# Mutating a nanobody against a CXXX repeat peptide modification system protein

The target is a CXXX repeat peptide modification system protein from Bacillota.

Target sequence: MDQKVVWELSEEDSNEIQDLFERKIALENLVKIVDLKDSDIYEKLLKDYGKTIREFEDWWKTKSSEYKWEGSNWWVDFTKNQVLTKV

Starting nanobody, numbered sequentially along its chain: QVQLVESGGGLVQAGGSLRLSCAASGFTDDNRYMRWYRQAPGKEREWVAAIVISIGAIYYADSVKGRFTISRDNAKNTVYLQMNSLKPEDTAVYYCNVLDFPFGPGRYEYWGQGTQVTVSA

Structure prediction before any mutation:
């Protein structure tokens, strides 16, 4: 698969998207183990998850429009703090 | 190769119902969000509903809560949008959308071609 680097992230920006993704994963794991009979906790987790997904999407939307990245589908290489796209 | 195929659009009178389908293929895992968007003439595309395939979480835009229901058939990789109590303002092209995370915090987004829903007064 051919790929190209479209942006070099600052460490701060790279950490921000990594933290959002890690929070997404943590909330997914909690949702899988919470007893549905305790509906208040389950509903709070789903609300927090929805907020996290909006923040994750907003990060991509803001960064891609601000820096005018090529392409439409992107990922981050955390070893190099680079944003890549498929060509 | 990822493909999204919508169906079920049409013409219906206000107060009526339609059921949209989105068949997805080419995905290798369940780490995806399947979503419905719509775009009315002269307006920007707006989000309608979403289902998180891995955990079954479901979300709706305020404008459709209580009237629309998103559901899935995991065996067929298909998501449905049941639209009840339809109003003329629901008239739009409805798009199936998938957000996928094949490489961690990436953003892979796919769109269907859309299906027209027309609600007459």
């Amino acid at each position: 698969m051919d790929q190209k680097v479209v942006w070099e992230l600052s460490e701060e920006d790279s950490n921000e998207i990594q933290d959002l993704f890690e929070r997404k994963i943590a909330l997914e794991n909690l949702v899988k183990i919470v007893d549905l009979k305790d509906s208040d906790i389950y509903e709070k987790l789903l609300k927090d998850y929805g907020k996290t997904i909006r923040e994750f999407e907003d990060w991509w939307k803001t960064k891609s429009s601000e820096y005018k990245w090529e392409g439409s589908n992107w990922w981050v290489d955390f070893t190099k703090n680079q944003v890549l796209t498929k060509v | 190769q990822v493909q999204l195929v919508e169906s079920g659009g049409g013409l219906v009178q206000a107060g009526g119902s339609l059921r949209l389908s989105c068949a997805a293929s080419g995905f290798t895992d369940d780490n995806r969000y399947m979503r419905w968007y719509r775009q009315a003439p002269g307006k920007e595309r707006e989000w309608v509903a979403a289902i998180v395939i891995s955990i079954g979480a479901i979300y709706y835009a305020d404008s459709v809560k209580g009237r629309f229901t998103i559901s899935r058939d995991n065996a067929k990789n298909t998501v449905y949008l049941q639209m009840n109590s339809l109003k003329p303002e629901d008239t739009a092209v409805y798009y199936c959308n998938v957000l996928d995370f094949p490489f961690g915090p990436g953003r892979y987004e796919y769109w269907g071609q859309g299906t027209q829903v027309t609600v007459s007064a």

Every structure and outcome here is a computed prediction, not a laboratory measurement.

## Variant 1: Y33F+V52S+S54L+F101G

In the binder, Tyr33 of CDR1 lies against target Lys24, Tyr49 and Ile53 and hydrogen-bonds to Tyr49. In CDR2, Val52 also meets target Tyr49, while Ser54 grazes target Glu28 and Lys32. Phe101 of CDR3 rests on target Lys24 and Phe56.

If these four mutations are introduced, the predicted verdict for binding is severe impairment. No reliable bound arrangement emerges. Shrinking Val52 and Phe101 plausibly removes useful nonpolar surface, though no mutation is tested separately.

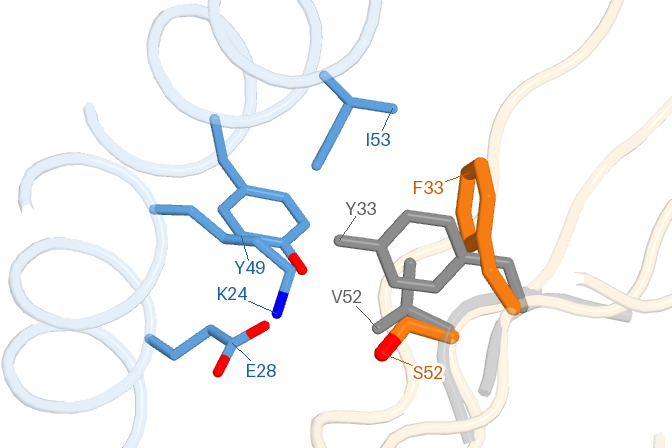
Y33F+V52S overlaid on the working design near target Lys24, Tyr49 and Ile53, with old side chains gray, new ones orange and target residues blue. Here and below, any dashes link polar atoms that lie close in one sampled model; a bond that most other predictions lack is treated as absent in the text.

## Variant 2: Y108T

Binder Tyr108, in CDR3, covers target Asn73 and Trp75. The threonine variant is predicted to be strongly detrimental, and its placement on the target is uncertain. A short, branched side chain probably cannot replace the broad face of the ring.

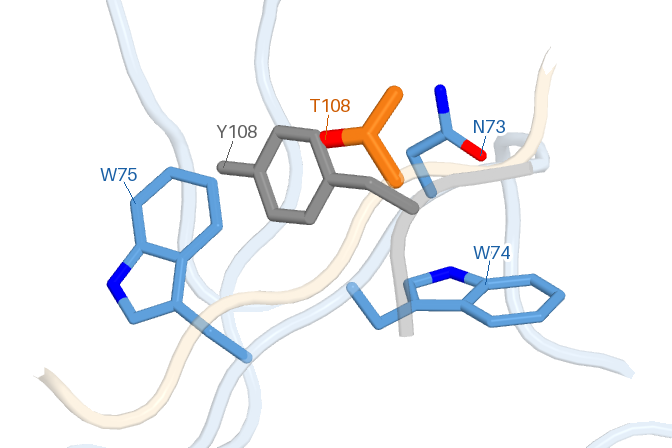
Y108T overlaid on the working design beside target Asn73, Trp74 and Trp75.

## Variant 3: I55W+Y59I+G104F+P105I

In CDR2, Ile55 contacts target Glu28, Val31, Lys32 and Tyr49, while Tyr59 meets target Tyr49 and Gly50 and hydrogen-bonds to the Leu46 backbone. In CDR3, Gly104 skims target Phe21, and Pro105 sits among target Phe21, Phe56 and Phe78, its backbone bonded to Trp60.

These mutations leave the nanobody a weaker binder in the prediction. Its Phe104 reaches target Trp75, and its Ile105 keeps all three phenylalanine contacts. However, Ile59 cannot make the tyrosine's hydrogen bond, and binder Tyr33 loses target Lys24 and Tyr49. Losses along the helices may outweigh the added packing.

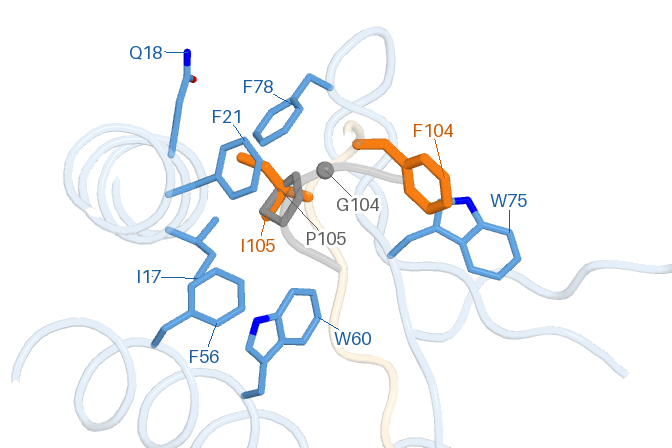
G104F+P105I with target Gln18, Phe21, Phe56, Trp75 and Phe78.

## Variant 4: Y108H

Histidine replaces the binder tyrosine lying on target Asn73 and Trp75. In brief, predicted binding is much worse. No dependable complex is found, which suggests that a smaller, more polar ring covers this patch poorly.

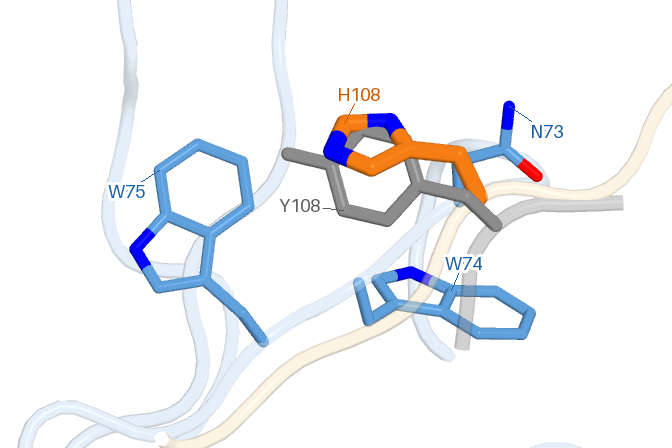
Y108H superimposed on the working design near target Asn73, Trp74 and Trp75.

## Variant 5: V52F+Y59V+P105D+Y110L

Binder Val52 and Tyr59 both touch target Tyr49. In CDR3, Pro105 occupies the target's phenylalanine cluster, and Tyr110 just reaches target Asn73.

As modelled, the variant falls far short of the working design and has no well-defined binding mode. Burying aspartate's charge among aromatic rings is one likely cost, and losing the Tyr59 hydroxyl is another.

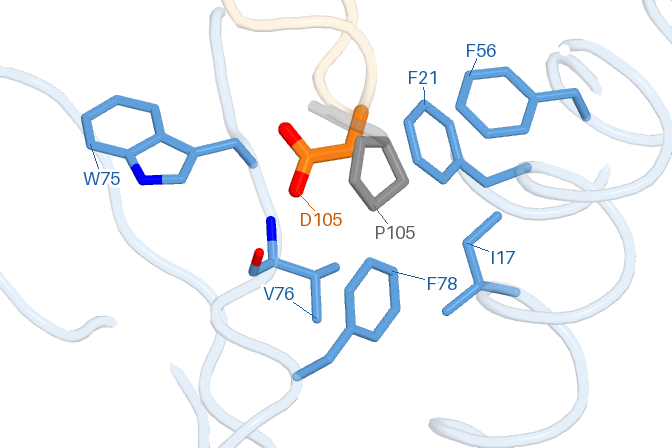
P105D with target Phe21, Phe56, Val76 and Phe78.

## Variant 6: V52Y+L99K+R107V+E109H

Binder Val52 touches target Tyr49, and binder Leu99 touches target Glu57. In CDR3, Arg107 forms a salt bridge with that glutamate, lies against target Trp60 and Trp74, and pairs with the Trp74 backbone. Binder Glu109 sits near the like-charged Glu57, its backbone bonded to target Asn73.

With these mutations, the expected verdict is a large impairment. The nanobody cannot be placed with confidence. Valine may be too short to cover the tryptophans, although any of the four changes could contribute.

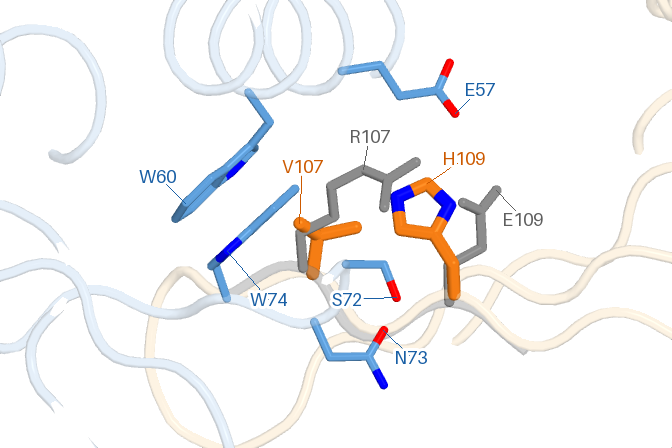
R107V+E109H with target Glu57, Trp60, Asn73 and Trp74.

## Variant 7: P105S+Y108T

Binder Pro105 contacts three target phenylalanines, and binder Tyr108 spans target Asn73 and Trp75. The pair of mutations is computed to be detrimental.

Ser105 keeps target Phe21 and Phe78 but loses Phe56, while Thr108 hydrogen-bonds to target Asn73 and misses Trp75. The setback is smaller than with Y108T alone, so serine appears to offset some of the damage.

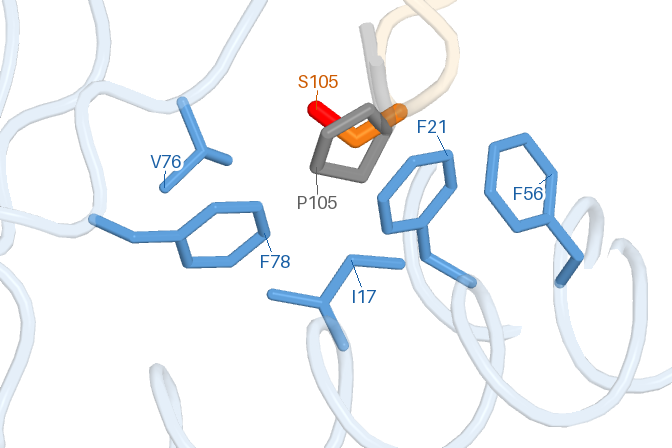
P105S with target Phe21, Phe56, Val76 and Phe78.

## Variant 8: A57G+Y59K+G104D+G106R

In CDR2, Ala57 brushes target Leu46, whose backbone bonds to binder Tyr59. In CDR3, Gly104 lightly touches target Phe21, and Gly106 skims target Phe56, Trp60, Trp74 and Trp75.

The mutations leave a far weaker predicted binder, with no trustworthy position on the target. Three new charges beside largely nonpolar surfaces are probably costly to strip of water.

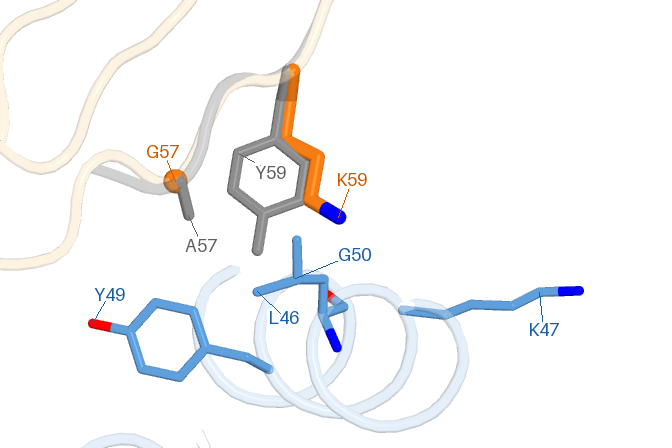
A57G+Y59K overlaid on the working design beside target Leu46, Tyr49 and Gly50.

## Variant 9: Y33T

Binder Tyr33 touches target Lys24, Tyr49 and Ile53 and hydrogen-bonds to Tyr49. In a word, the predicted effect of threonine is neutral, and the working design stays unchanged.

Thr33 makes no lasting contact with the target. The tyrosine's interactions therefore seem to contribute less than their appearance suggests.

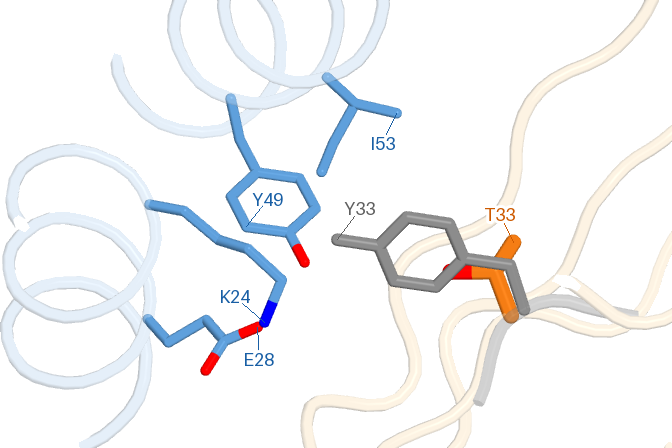
Y33T with target Lys24, Glu28, Tyr49 and Ile53.

## Variant 10: Y33N+Y108R

Two binder tyrosines change: Tyr33 on the target's helices, and Tyr108 on target Asn73 and Trp75. The variant is predicted to underperform the working design by a wide margin.

Its bound geometry is unresolved. Since position 33 tolerates a small polar residue, losing the ring at 108 is the likelier cause.

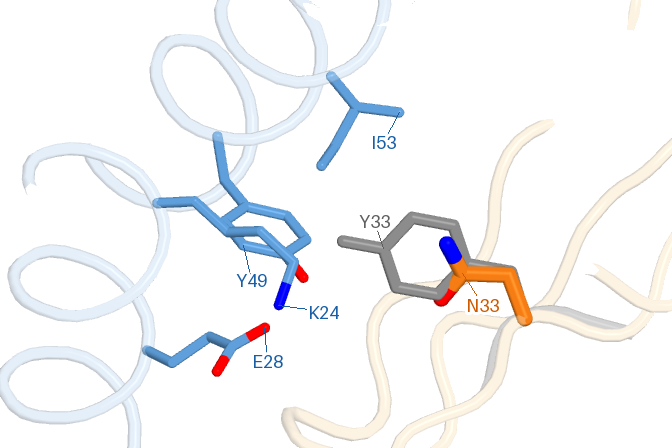
Y33N superimposed on the working design near target Lys24, Tyr49 and Ile53.

## Variant 11: R35Y+L99R

Binder Arg35, in CDR1, forms a salt bridge with target Glu57, which binder Leu99 also touches. If both mutations are made, the forecast for binding is severe impairment.

No convincing complex results. An arginine at 99 apparently cannot stand in for the one at 35, perhaps because a salt bridge depends on geometry as well as charge.

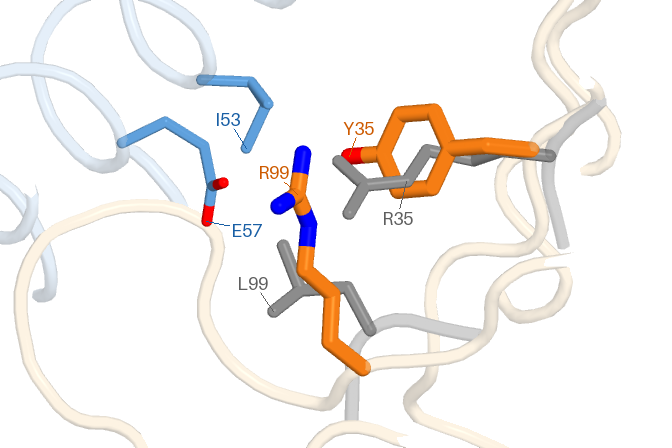
R35Y+L99R overlaid on the working design beside target Ile53 and Glu57.

## Variant 12: G106N

Binder Gly106 makes only glancing contact with target Phe56, Trp60, Trp74 and Trp75. The computed verdict on asparagine is strongly detrimental.

The nanobody no longer has a clear placement. Glycine may permit a close approach or a backbone turn that asparagine hinders, so sparse contact need not mean spare room.

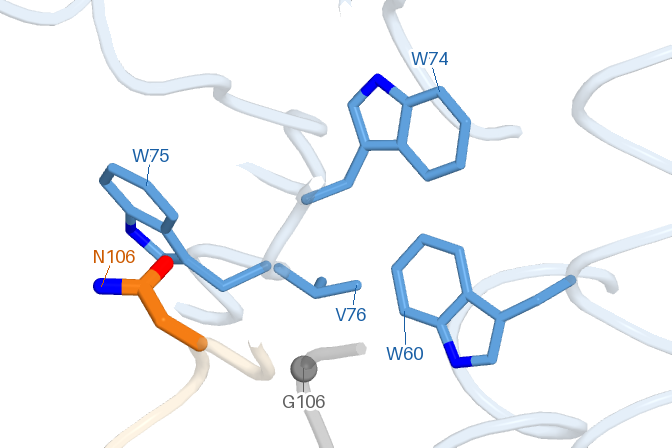
G106N superimposed on the working design near target Trp60, Trp74, Trp75 and Val76.

## Variant 13: Y33W+I55V+P105S+R107Y

Binder Tyr33 and Ile55 face the helical surface around target Tyr49. Binder Pro105 sits in the phenylalanine cluster, and binder Arg107 spans target Glu57, Trp60 and Trp74. These mutations leave the nanobody a stronger predicted binder, and it becomes the working design.

Trp33 retains target Tyr49 and Ile53, and Val55 retains target Val31 and Lys32. Ser105 adds a hydrogen bond to the backbone of target Val76, which proline's side chain cannot make. Tyr107 gives up the salt bridge but keeps the tryptophan contacts and backbone pairing, and it reaches target Lys61.

Elsewhere, binder Glu109 gains a salt bridge to that lysine, and the binder's Gly104 backbone bonds to target Lys24. CDR3 may be better seated overall, but no single mutation can be credited.

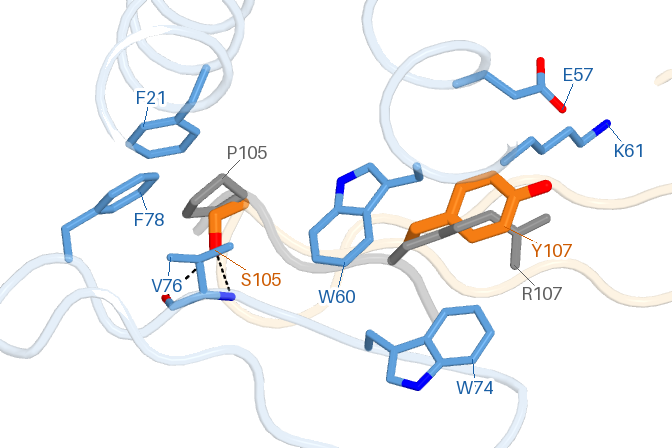
P105S+R107Y with target Phe21, Glu57, Trp60, Lys61, Trp74 and Val76.

## Variant 14: S105Y+Y107W

Binder Ser105 hydrogen-bonds with target Val76 and Trp60, while binder Tyr107 lies against target Glu57, Trp60, Lys61 and Trp74. Summed up in a word, predicted binding is worse.

Tyr105 loses both hydrogen bonds, and Trp107 exchanges target Lys61 for Phe56. Binder Phe103 also leaves target Trp75, suggesting that the extra bulk displaces the loop.

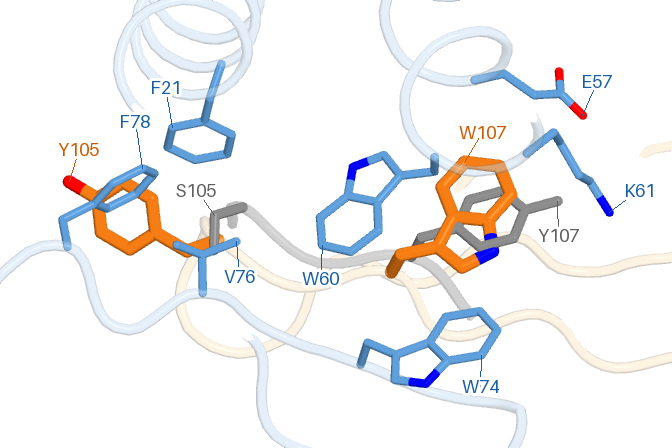
S105Y+Y107W with target Phe21, Trp60, Lys61, Trp74 and Val76.

## Variant 15: Y108W

In the working design, binder Tyr108 rests only on target Asn73. The tryptophan variant is predicted to outperform that design and is carried forward.

Trp108 spreads across target Asn73, Trp74, Trp75 and Lys86 and hydrogen-bonds to the Trp74 backbone. Binder Asn31 and Tyr107 also gain hydrogen bonds, to target Lys32 and Glu57 respectively. Taken with the threonine, histidine and arginine variants, this single mutation suggests that the patch favors a large, flat aromatic surface.

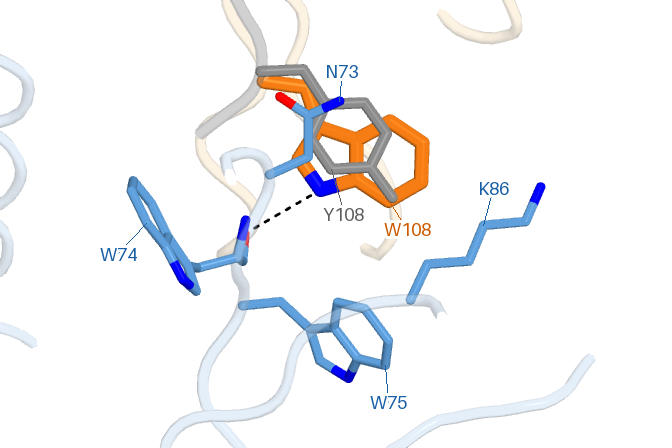
Y108W with target Asn73, Trp74, Trp75 and Lys86.

## Variant 16: F103K+Y107F

Phe103, in CDR3, touches target Met1 and Trp75. Binder Tyr107 hydrogen-bonds to target Glu57 and lies against Trp60, Lys61 and Trp74. If both mutations are introduced, the predicted verdict is improvement, and this becomes the working design.

Lys103 still meets target Trp75, plausibly through its long hydrocarbon stem. Phe107 keeps target Glu57, Trp60 and Lys61 and the backbone pairing with Trp74, so the hydroxyl seems dispensable. Binder Pro102 and Tyr110 now engage target Asn73, while binder Trp108 gains target Ser72 but loses Trp75 and its own hydrogen bond. These mixed changes do not clearly explain the gain.

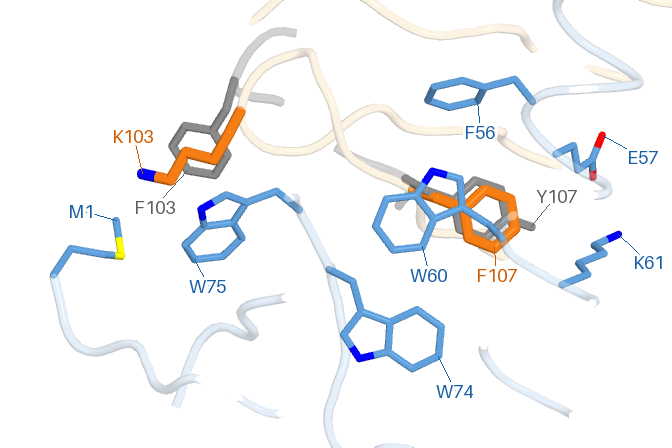
F103K+Y107F with target Met1, Glu57, Trp60, Lys61 and Trp75.

## Variant 17: A57T+F101Y

Binder Ala57 now rests on target Leu46, and binder Phe101 fits against target Lys24, Ile53 and Phe56. The computed verdict on this pair is strongly detrimental.

Thr57 keeps its contact, whereas Tyr101 loses target Ile53. A hydroxyl may be unwelcome in that mostly nonpolar space, but the small change in contacts hardly accounts for so large a drop.

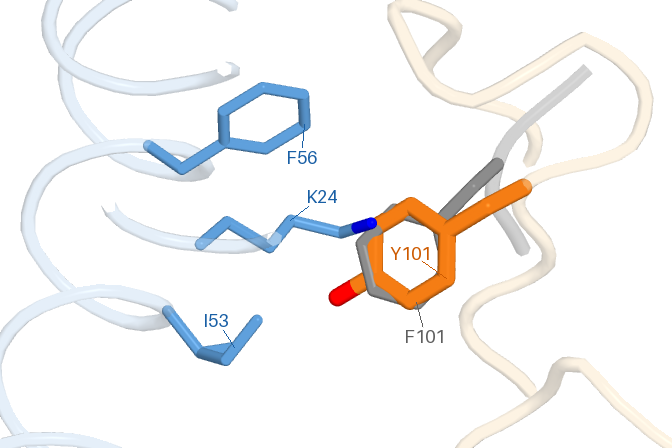
F101Y with target Lys24, Ile53 and Phe56.

## Variant 18: L99W

Binder Leu99 now only grazes target Ile53 and Glu57. L99W leaves the nanobody a much weaker binder in the prediction.

Trp99 gains contact with target Phe56, Glu57 and Trp60. Meanwhile, binder Trp33, Ala57 and Phe101 lose their packing against target Tyr49, Leu46 and Ile53 respectively. The large ring probably acts as a wedge that shifts the rest of the interface.

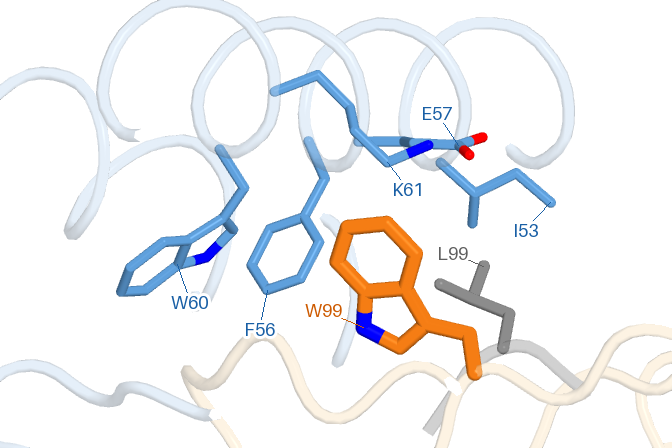
L99W with target Ile53, Phe56, Glu57 and Trp60.

## Variant 19: Y59R+P102E

Binder Tyr59 lies on target Leu46 and Gly50 and hydrogen-bonds to their backbones, while Pro102 of CDR3 touches target Asn73. Put briefly, expected binding is far worse.

Arg59 keeps only the packing against target Leu46, and Glu102 finds no stable partner. Binder Trp33, Val52 and Phe101 also lose helical contacts. Flexible, charged side chains may position the loops less well than the rings they replace.

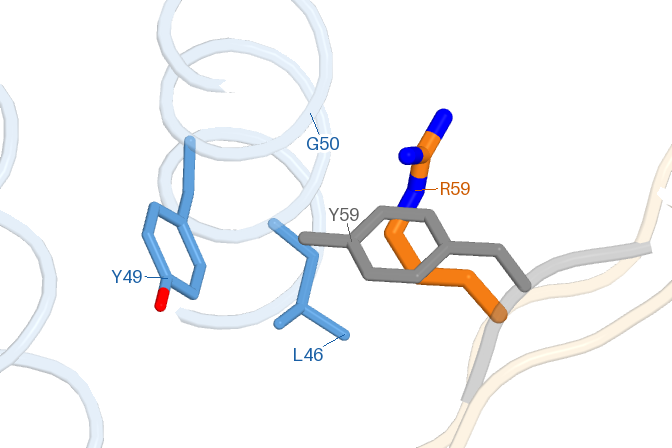
Y59R with target Leu46, Tyr49 and Gly50.

## What this target wants from a binder

The best design is variant 16, which carries Y33W+I55V+F103K+P105S+R107F+Y108W. It is predicted to bind far better than the starting nanobody, and its interface is modelled with confidence.

Final sequence: QVQLVESGGGLVQAGGSLRLSCAASGFTDDNRWMRWYRQAPGKEREWVAAIVISVGAIYYADSVKGRFTISRDNAKNTVYLQMNSLKPEDTAVYYCNVLDFPKGSGFWEYWGQGTQVTVSA

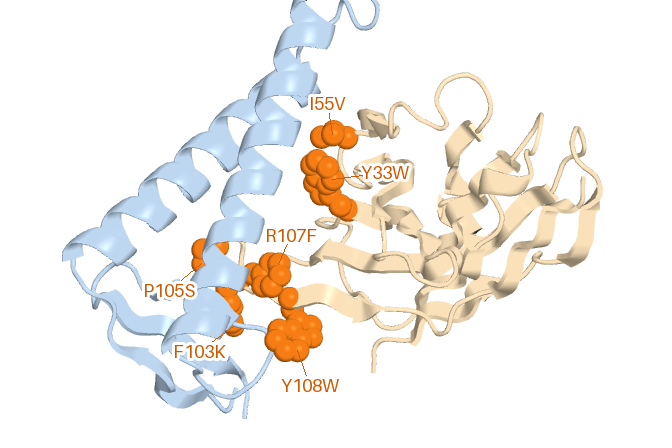
The whole final complex, with the target pale blue, the binder pale orange and side chains that differ from the start as orange spheres.

The predictions favor a CDR3 fitted closely to the target's aromatic residues. The clearest preference is for tryptophan at binder position 108, over target Asn73 and Trp74, and for keeping glycine at 106. Combined mutations support phenylalanine at 107, paired by its backbone with target Trp74, and a small serine at 105 that can bond to target Val76. Lysine is accommodated at 103.

Along the target's helices, the favored design keeps binder Phe101 against target Ile53 and Phe56, binder Val52 against target Tyr49, and binder Tyr59 on the backbone of target Leu46 and Gly50. Binder Arg35 and Glu109 pair with target Glu57 and Lys61 respectively. None of these binder residues is tested alone, so their individual importance is less certain. Position 33 is more permissive, accepting threonine as well as large rings.

The predictions argue against smaller side chains at 108, tryptophan at 99, and combinations that remove Tyr59 or put charge at 104 to 106. They favor added bulk only where the surrounding contacts can survive it.